# Reshaping a nanobody against a winged helix-turn-helix regulator

The surface covered by this nanobody ran across two helices, the loop between them and a nearby strand, mixing acidic side chains with nonpolar leucine, alanine and phenylalanine. It belonged to a winged helix-turn-helix transcriptional regulator from Pseudomonadota.

Target sequence: MRNYAALNHIFRALGDPTRRHIIELLCDGDATVSFIAEPLPMSLAMVTRHVHALERRGLIRTHKIGRVRTCWLEPEALRLLEEWVRYQRSRWERHQRRV

Starting nanobody: QVQLQESGGGLVQPGSSLRLSCAASGFDFGDYIMHWVRQAPGKGPEWVSSINPLSDFINYATSVKGRFSISRDNPSKTLYLQMNSLRPEDSAVYYCARRRGRGGGPGGPGKLYRGQGTQVTVSS

Folding the sequences together gives this model.
């Protein structure tokens, strides 16, 4: 089975520019939801919804201690996307060779 | 070692402009989101602006939006902050910053590498 369900979750999560930016922030290190929200033009509640959407789809993990929720990247989730893109591009390149 | 060196601050009158620079070394500058943070005397740090590696995601604190412009030049490893229409409430030490975080697991929030800062004073 080619993990199409998992791939669909990844594409849905990354189709939003805010969620892509959250991933970029977490590539630099773990962050609290408050830190993630600082550079975003939206409420803390809206940012929390994006964080939950990423966690539910397996792209990040979180842990709450008291009132502080810390987030970090789940790097294995992005590997499936990378592999799929590489595979389709390689197939296309092989089929385009003529001469 | 990560090094960040801010410059370009000064004493100016309200309505003036200043351009801050930050020279970075000791890390792959083009691979990190960069931030400007400021701190006024007796106050906690205040996030000002952030810019991602490709300069296609940029945000500002509400208090500076429309007046400040962040940019970067990755080949020269330099971060900039253009500050226009300066107000007395913009007076602070300005720091450029990068996350100190390591991947994986819960970590302390707000761990940053930053420089010594550059003083901006806006006063009539």
């Amino acid at each position: 089975m080619r993990n199409y369900a998992a791939l669909n979750h990844i594409f849905r999560a990354l189709g939003d520019p805010t969620r892509r930016h959250i991933i970029e922030l977490l590539c630099d290190g773990d962050a609290t939801v408050s830190f993630i929200a600082e550079p975003l033009p939206m409420s803390l509640a809206m940012v929390t919804r994006h964080v939950h959407a990423l966690e539910r789809r397996g792209l990040i993990r979180t842990h709450k201690i008291g009132r502080v929720r810390t987030c970090w990247l789940e790097p294995e989730a992005l590997r499936l996307l990378e592999e799929w893109v590489r595979y389709q591009r390689s197939r296309w390149e092989r089929h385009q060779r003529r001469v | 070692q990560v090094q960040l060196q801010e410059s370009g601050g000064g004493l100016v009158q309200p309505g003036s402009s200043l351009r801050l620079s930050c020279a970075a070394s000791g890390f792959d500058f083009g691979d990190y989101i960069m931030h400007w943070v400021r701190q006024a005397p007796g106050k906690g740090p205040e996030w000002v602006s952030s810019i991602n590696p490709l300069s296609d995601f940029i945000n500002y604190a509400t208090s500076v939006k429309g007046r400040f412009s962040i940019s970067r030049d990755n080949p020269s490893k330099t971060l900039y902050l253009q500050m226009n229409s300066l107000r007395p409430e913009d007076s602070a030490v300005y720091y450029c910053a990068r996350r100190r975080g390591r991947g994986g697991g819960p970590g302390g929030p707000g761990k940053l590498y930053r420089g010594q800062g550059t003083q901006v004073t806006v006063s009539s």

Every structure and effect on binding described here was computed, not measured. Residues are numbered sequentially along each chain, without an antibody numbering scheme.

At the start, the binder's CDR1 loop lay against target Asp28, CDR2 reached target His21 and Glu24, and CDR3 stretched from the target's connecting loop to its Trp72. Each variant was made from, and compared with, the best design so far: the current lead.

## Tyr32→His + Phe57→His

Predicted affinity fell with these two histidines. Binder Tyr32 had rested on target Asp28, and binder Phe57 on target His21 and Leu40. Smaller, more polar rings may have packed less well, but the variant could not be placed reliably.

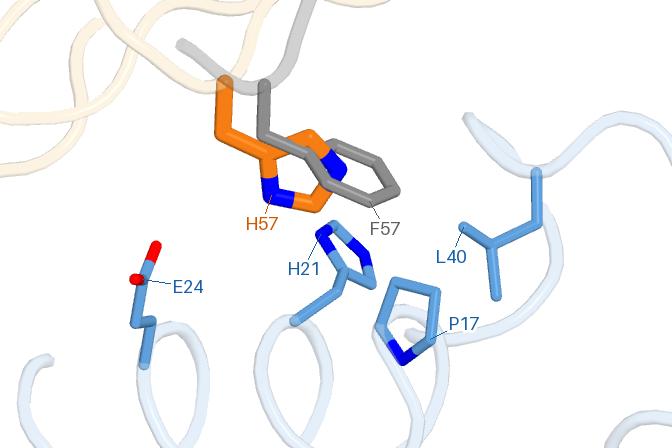
Phe57→His near target Pro17, His21, Glu24 and Leu40, with the old side chain gray, the new one orange and target residues blue. These views use one predicted model apiece and draw its polar contacts as dashes; only those that persist from model to model count as bonds in the text.

## Arg99→Thr + Pro106→Leu + Pro109→Arg

This CDR3 variant scored below the current lead. Binder Arg99 had touched target Asp28, Ala31 and Phe35 and hydrogen-bonded to the Asp30 backbone, while the prolines met target His63, Trp72 and Thr32. No dependable model showed which change mattered.

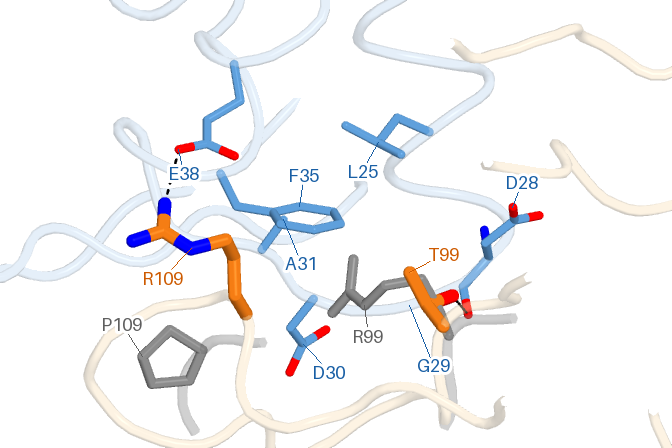
Arg99→Thr and Pro109→Arg near target Asp28, Ala31, Phe35 and Glu38.

## Arg99→Glu

Glutamate alone at binder position 99 was predicted to be harmful. Its placement was uncertain, but a negative charge where arginine had sat could have been repelled by target Asp28 and Asp30.

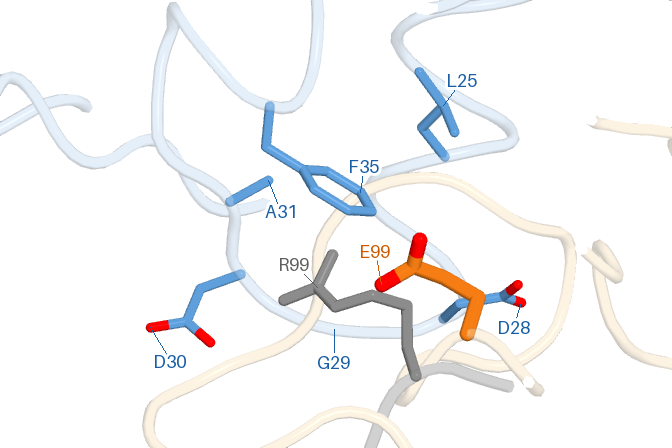
Arg99→Glu, laid onto the earlier pose, near target Asp28, Asp30 and Phe35.

## Gly104→Phe + Pro106→Leu

Predicted binding was essentially unchanged by this pair, which was not kept. In CDR3, Gly104 had grazed target Trp72, and Pro106 had leaned on it. The model was too uncertain to show whether the larger side chains found partners.

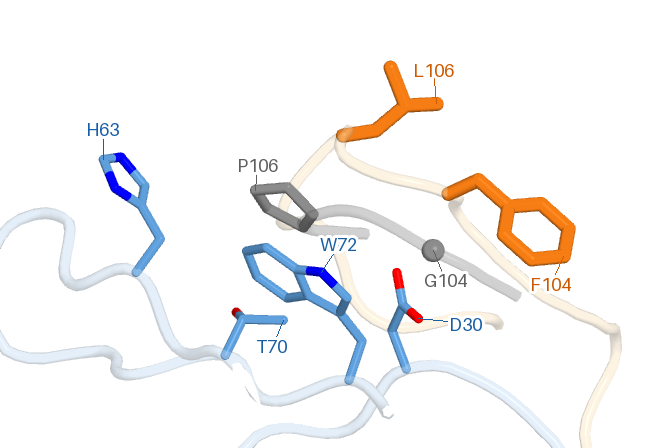
Gly104→Phe and Pro106→Leu near target Asp30, His63, Thr70 and Trp72.

## Gly101→Glu

The Glu101 variant was expected to be a weaker binder. The CDR3 glycine had skimmed target Asp28, Gly29 and Asp30. Charge repulsion or lost backbone freedom could explain the result, though no trustworthy pose emerged.

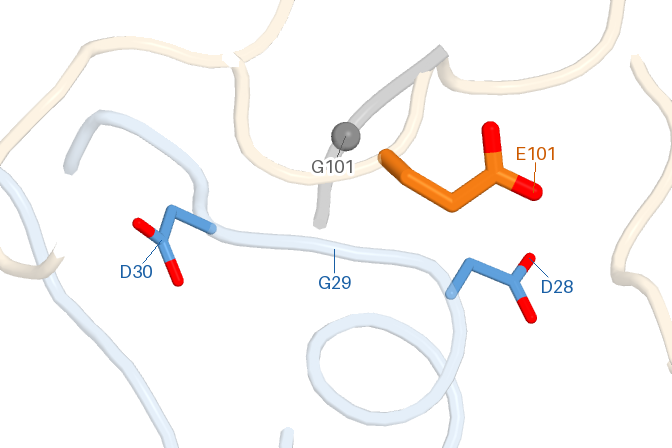
Gly101→Glu beside target Asp28, Gly29 and Asp30.

## Tyr32→Phe + Arg99→Tyr

Predicted affinity rose with this pair, which became the current lead. Binder Phe32 still rested on target Asp28. Binder Tyr99 gave up arginine's packing on Asp28 but kept the hydrogen bond to the target's Asp30 backbone and the contacts with Ala31 and Phe35. An uncharged ring plausibly suited those nonpolar neighbors, although this variant did not separate the two replacements.

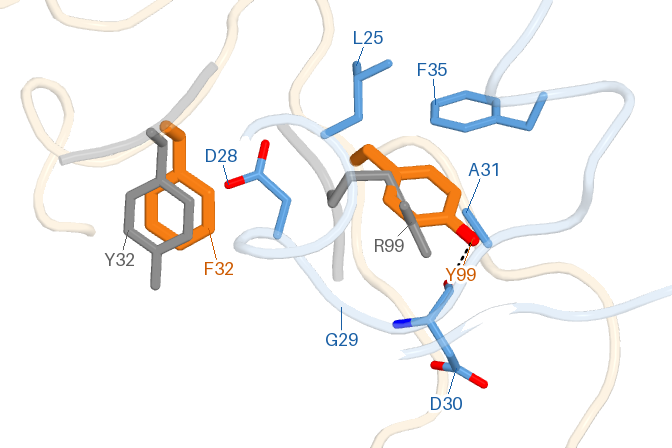
Tyr32→Phe and Arg99→Tyr near target Asp28, Asp30, Ala31 and Phe35.

## Arg100→Asn + Arg102→Pro + Gly105→Leu

Together, these replacements sharply reduced predicted binding. Binder Arg102 had made a backbone hydrogen bond to target Asp30, while the other two positions made only glancing contact. Removing two positive charges near an acidic loop, or restricting CDR3, may have hurt; the new geometry was unresolved.

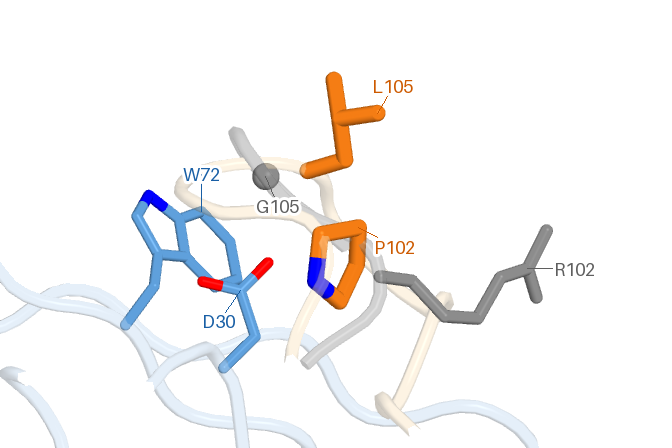
Arg102→Pro and Gly105→Leu near target Asp30 and Trp72.

## Ile33→Ser + Tyr99→Leu + Arg100→Lys

This trio scored above the current lead and replaced it. Binder Leu99 lost tyrosine's hydrogen bond but nestled among target Leu25, Asp28, Gly29, Ala31 and Phe35. Binder Ser33 shed isoleucine's packing on target Glu24 and Leu25 while keeping its backbone hydrogen bond to Asp28, and binder Lys100 stayed peripheral.

Elsewhere, binder His35 met target Phe35, and binder Gly101 gained a backbone-to-backbone hydrogen bond with target Asp30. Target Glu24 lost its hydrogen bond with binder Asn52, but also its closeness to the like-charged binder Asp56. Any of these shifts could have contributed.

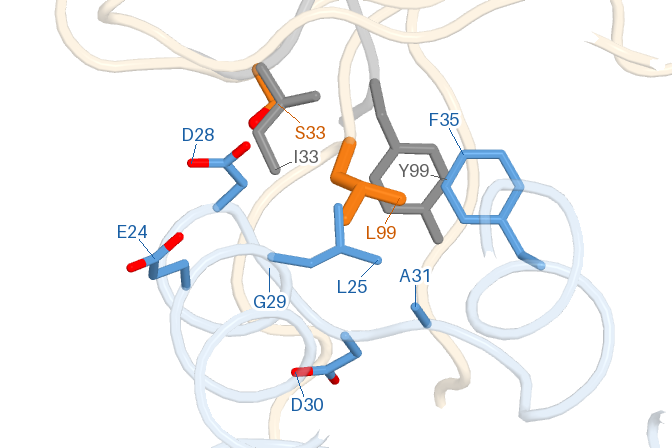
Ile33→Ser and Tyr99→Leu near target Glu24, Leu25, Asp28, Ala31 and Phe35.

## Ser33→Asn + Gly104→His

These replacements were predicted to be harmless but no better, and were left behind. Binder Asn33 added hydrogen bonds to target Asp28 and the Glu24 backbone, while binder His104, like glycine, only brushed target Asp30. The new bonds may merely have repaid the cost of stripping water from polar groups.

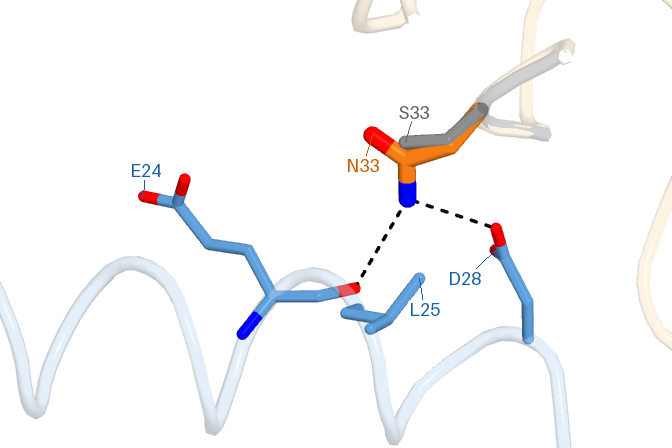
Ser33→Asn beside target Glu24, Leu25 and Asp28.

## Phe32→Tyr

Restoring tyrosine left predicted binding about the same, so binder Phe32 stayed. Either ring lay against target Asp28. The hydroxyl seemed unimportant, suggesting that Arg99→Tyr had driven the earlier paired gain.

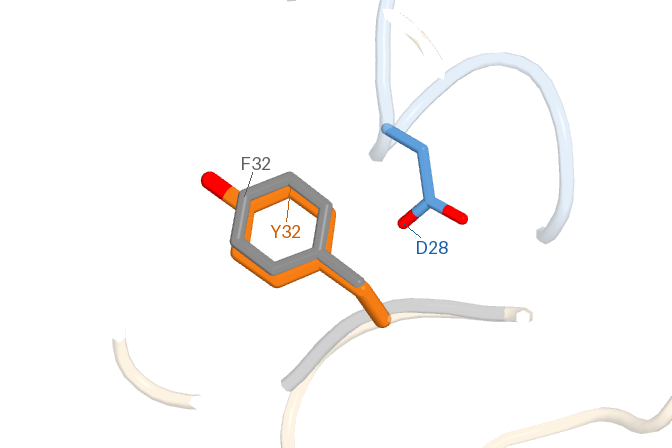
Phe32→Tyr beside target Asp28.

## His35→Phe + Gly110→Tyr

Predicted affinity fell steeply with these two aromatics. The binder's new Phe35 reached target Leu25 as well as target Phe35, and binder Tyr110 covered target Ala31, Thr32 and Phe35. However, binder Leu99 lost touch with target Ala31, so the added bulk may have disturbed a better fit.

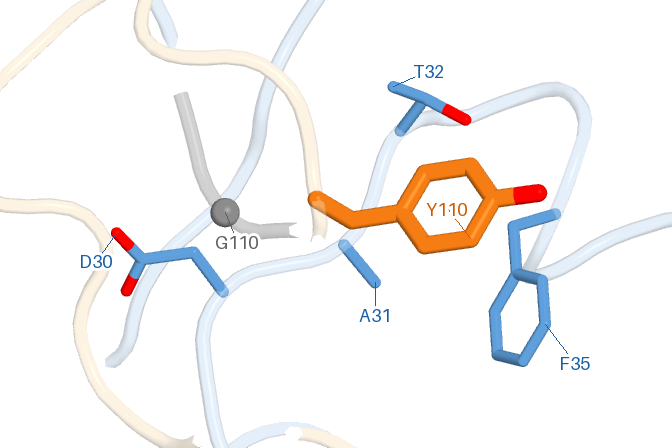
Gly110→Tyr near target Asp30, Ala31, Thr32 and Phe35.

## Phe32→Tyr + Gly103→Pro

This combination scored below the current lead. Binder Gly103 had made a backbone hydrogen bond to target Asp30, whereas proline, which lacks an amide hydrogen, held no lasting contact. With Phe32→Tyr neutral alone, proline was the likely cause, even though binder Asn52 regained its bond to target Glu24.

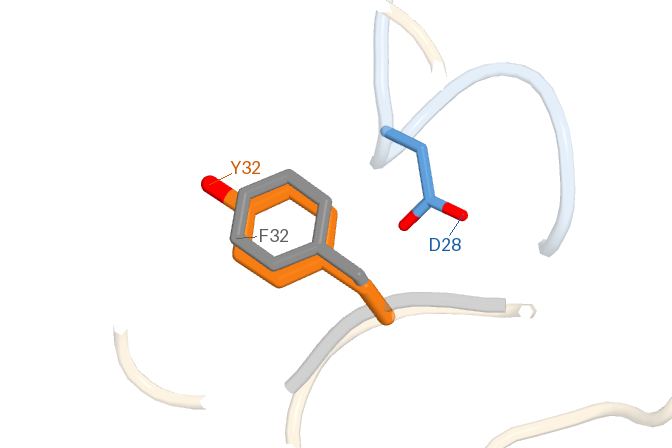
The Phe32→Tyr part of this variant beside target Asp28.

## Leu99→Arg

Returning to arginine was expected to give a much weaker binder. Binder Leu99 had fitted against target Leu25, Ala31 and Phe35, and the variant had no reliable pose. This single replacement suggested that the site preferred a compact nonpolar side chain, despite the surrounding acids.

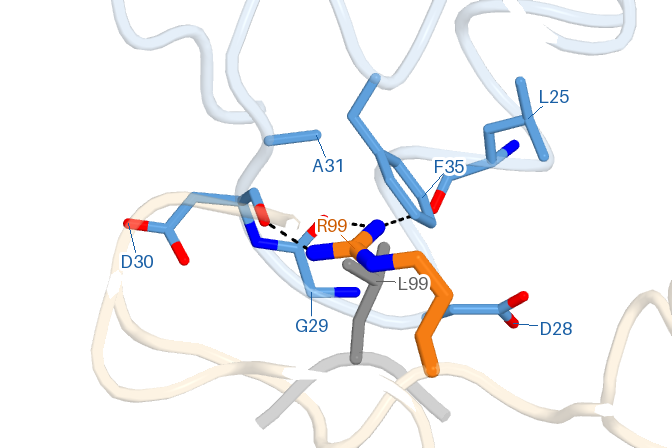
Leu99→Arg near target Leu25, Asp28, Ala31 and Phe35.

## Phe57→Pro + Arg102→Pro + Leu112→His

Predicted binding was greatly reduced by this set. Binder Phe57 had contacted target His21, binder Leu112 had met target Phe35, and binder Arg102 had skirted target Gly29 and Asp30. Without a credible structure, lost packing could not be distinguished from backbone distortion.

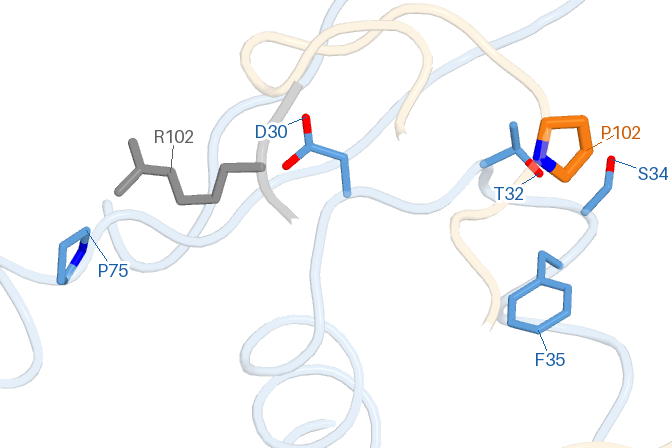
Arg102→Pro, laid onto the earlier pose, with target Asp30, Thr32, Ser34, Phe35 and Pro75.

## His35→Asp

Aspartate at binder position 35 was predicted to be very harmful. Histidine had sat against target Phe35, where a carboxylate would probably be costly to bury. The variant's own contacts remained uncertain.

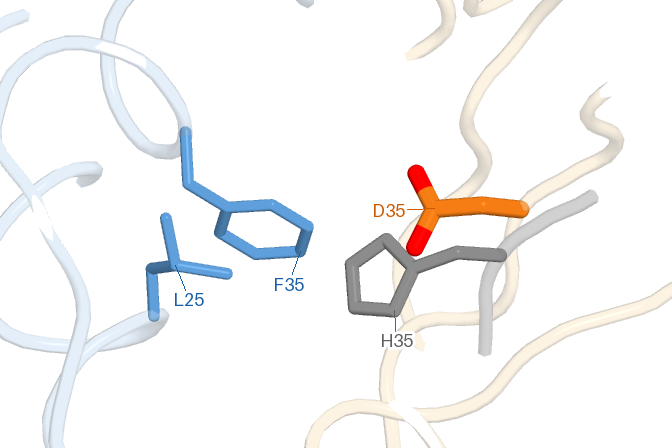
Binder His35→Asp near target Leu25 and Phe35.

## Phe57→Pro + Pro106→Leu

With these two replacements, predicted affinity fell. Binder Pro57 hardly reached target His21, on which phenylalanine had rested, and binder position 106 had no stable contact before or after. Losing the ring was a plausible, though not isolated, cause.

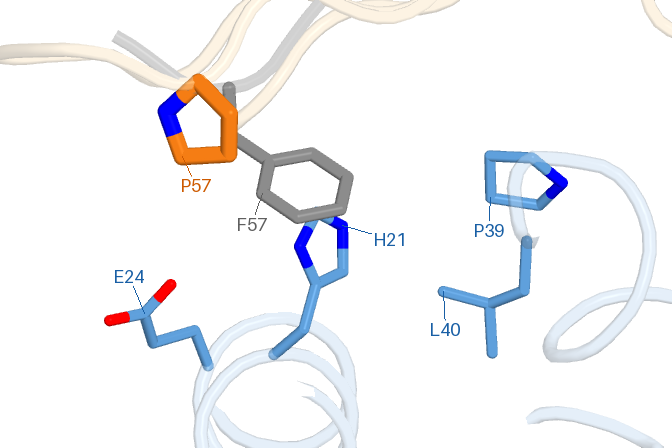
Phe57→Pro near target His21, Glu24, Pro39 and Leu40.

## Asn52→His + Gly101→Thr + Pro106→His

This triple variant was expected to bind more weakly. Binder His52 gained packing on target His21 and a hydrogen bond to Glu24, while binder His106 grazed target Asp30. Binder Gly101 had bonded to the backbones of target Asp28 and Asp30, but threonine bonded only to Asp28, a loss that perhaps outweighed the gains.

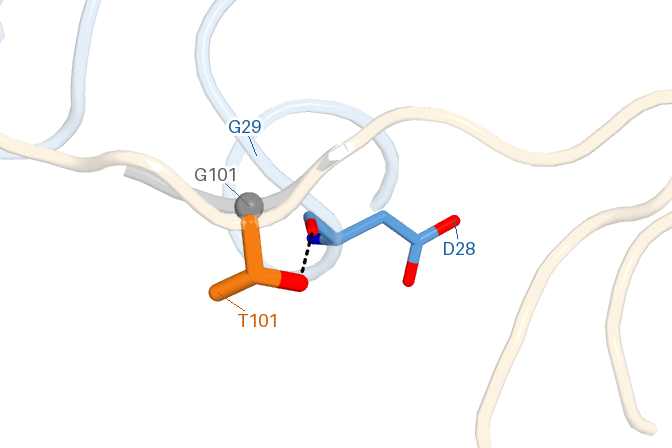
Gly101→Thr beside target Asp28 and Gly29.

## Phe32→His + Asn52→Lys + Pro106→Gln

These replacements scored far below the current lead. Binder Phe32 had lain on target Asp28, while the other two positions had little contact. No convincing pose emerged, and the old contacts did not explain so large a drop.

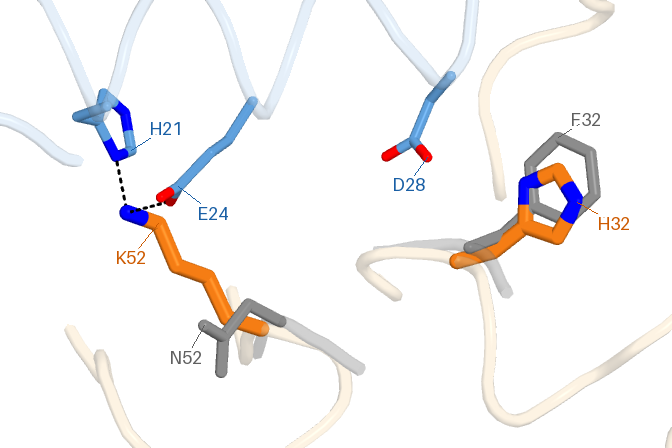
Phe32→His and Asn52→Lys near target His21, Glu24 and Asp28.

## Lys111→Leu

Predicted binding was improved by leucine at binder position 111, and it was kept. Lysine had found no consistent partner, whereas leucine settled against target Asp30 and Ala31, probably extending the nonpolar contact around binder Leu99.

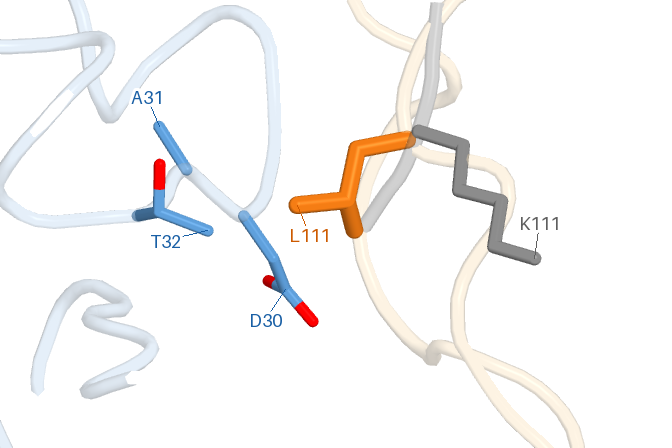
Lys111→Leu near target Asp30, Ala31 and Thr32.

## The final design and what this target wants

The best design carried Tyr32→Phe + Ile33→Ser + Arg99→Leu + Arg100→Lys + Lys111→Leu. It scored far above the start, with a confidently modelled interface.

Final sequence: QVQLQESGGGLVQPGSSLRLSCAASGFDFGDFSMHWVRQAPGKGPEWVSSINPLSDFINYATSVKGRFSISRDNPSKTLYLQMNSLRPEDSAVYYCARLKGRGGGPGGPGLLYRGQGTQVTVSS

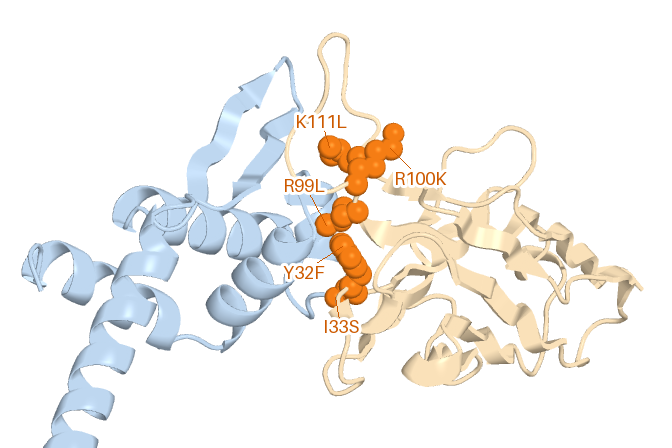
The final complex, with the target pale blue, the binder pale orange and side chains that differ from the start as orange spheres.

The predictions favored nonpolar cover for target Leu25, Ala31 and Phe35, supplied by binder Leu99, Leu111 and Leu112 alongside His35. They also favored glycines at binder positions 101 and 103, whose backbones bonded to the target's acidic loop, where binder Arg102 formed a salt bridge with target Asp30 in the final model.

Around that center, binder position 32 accepted phenylalanine or tyrosine, a small polar residue sufficed at 33, and Phe57 supplied a ring against target His21. Binder Trp47 and Asn59 met target Pro39 but were never varied.

The predictions argued against acids at binder positions 35, 99 and 101, and against arginine at 99. Less cleanly, because the replacements came in groups, they disfavored prolines at 57, 102 and 103 and extra bulk at 35 and 110 together. Added contacts seemed of little value when they cost the central leucine packing or the backbone hydrogen bonds.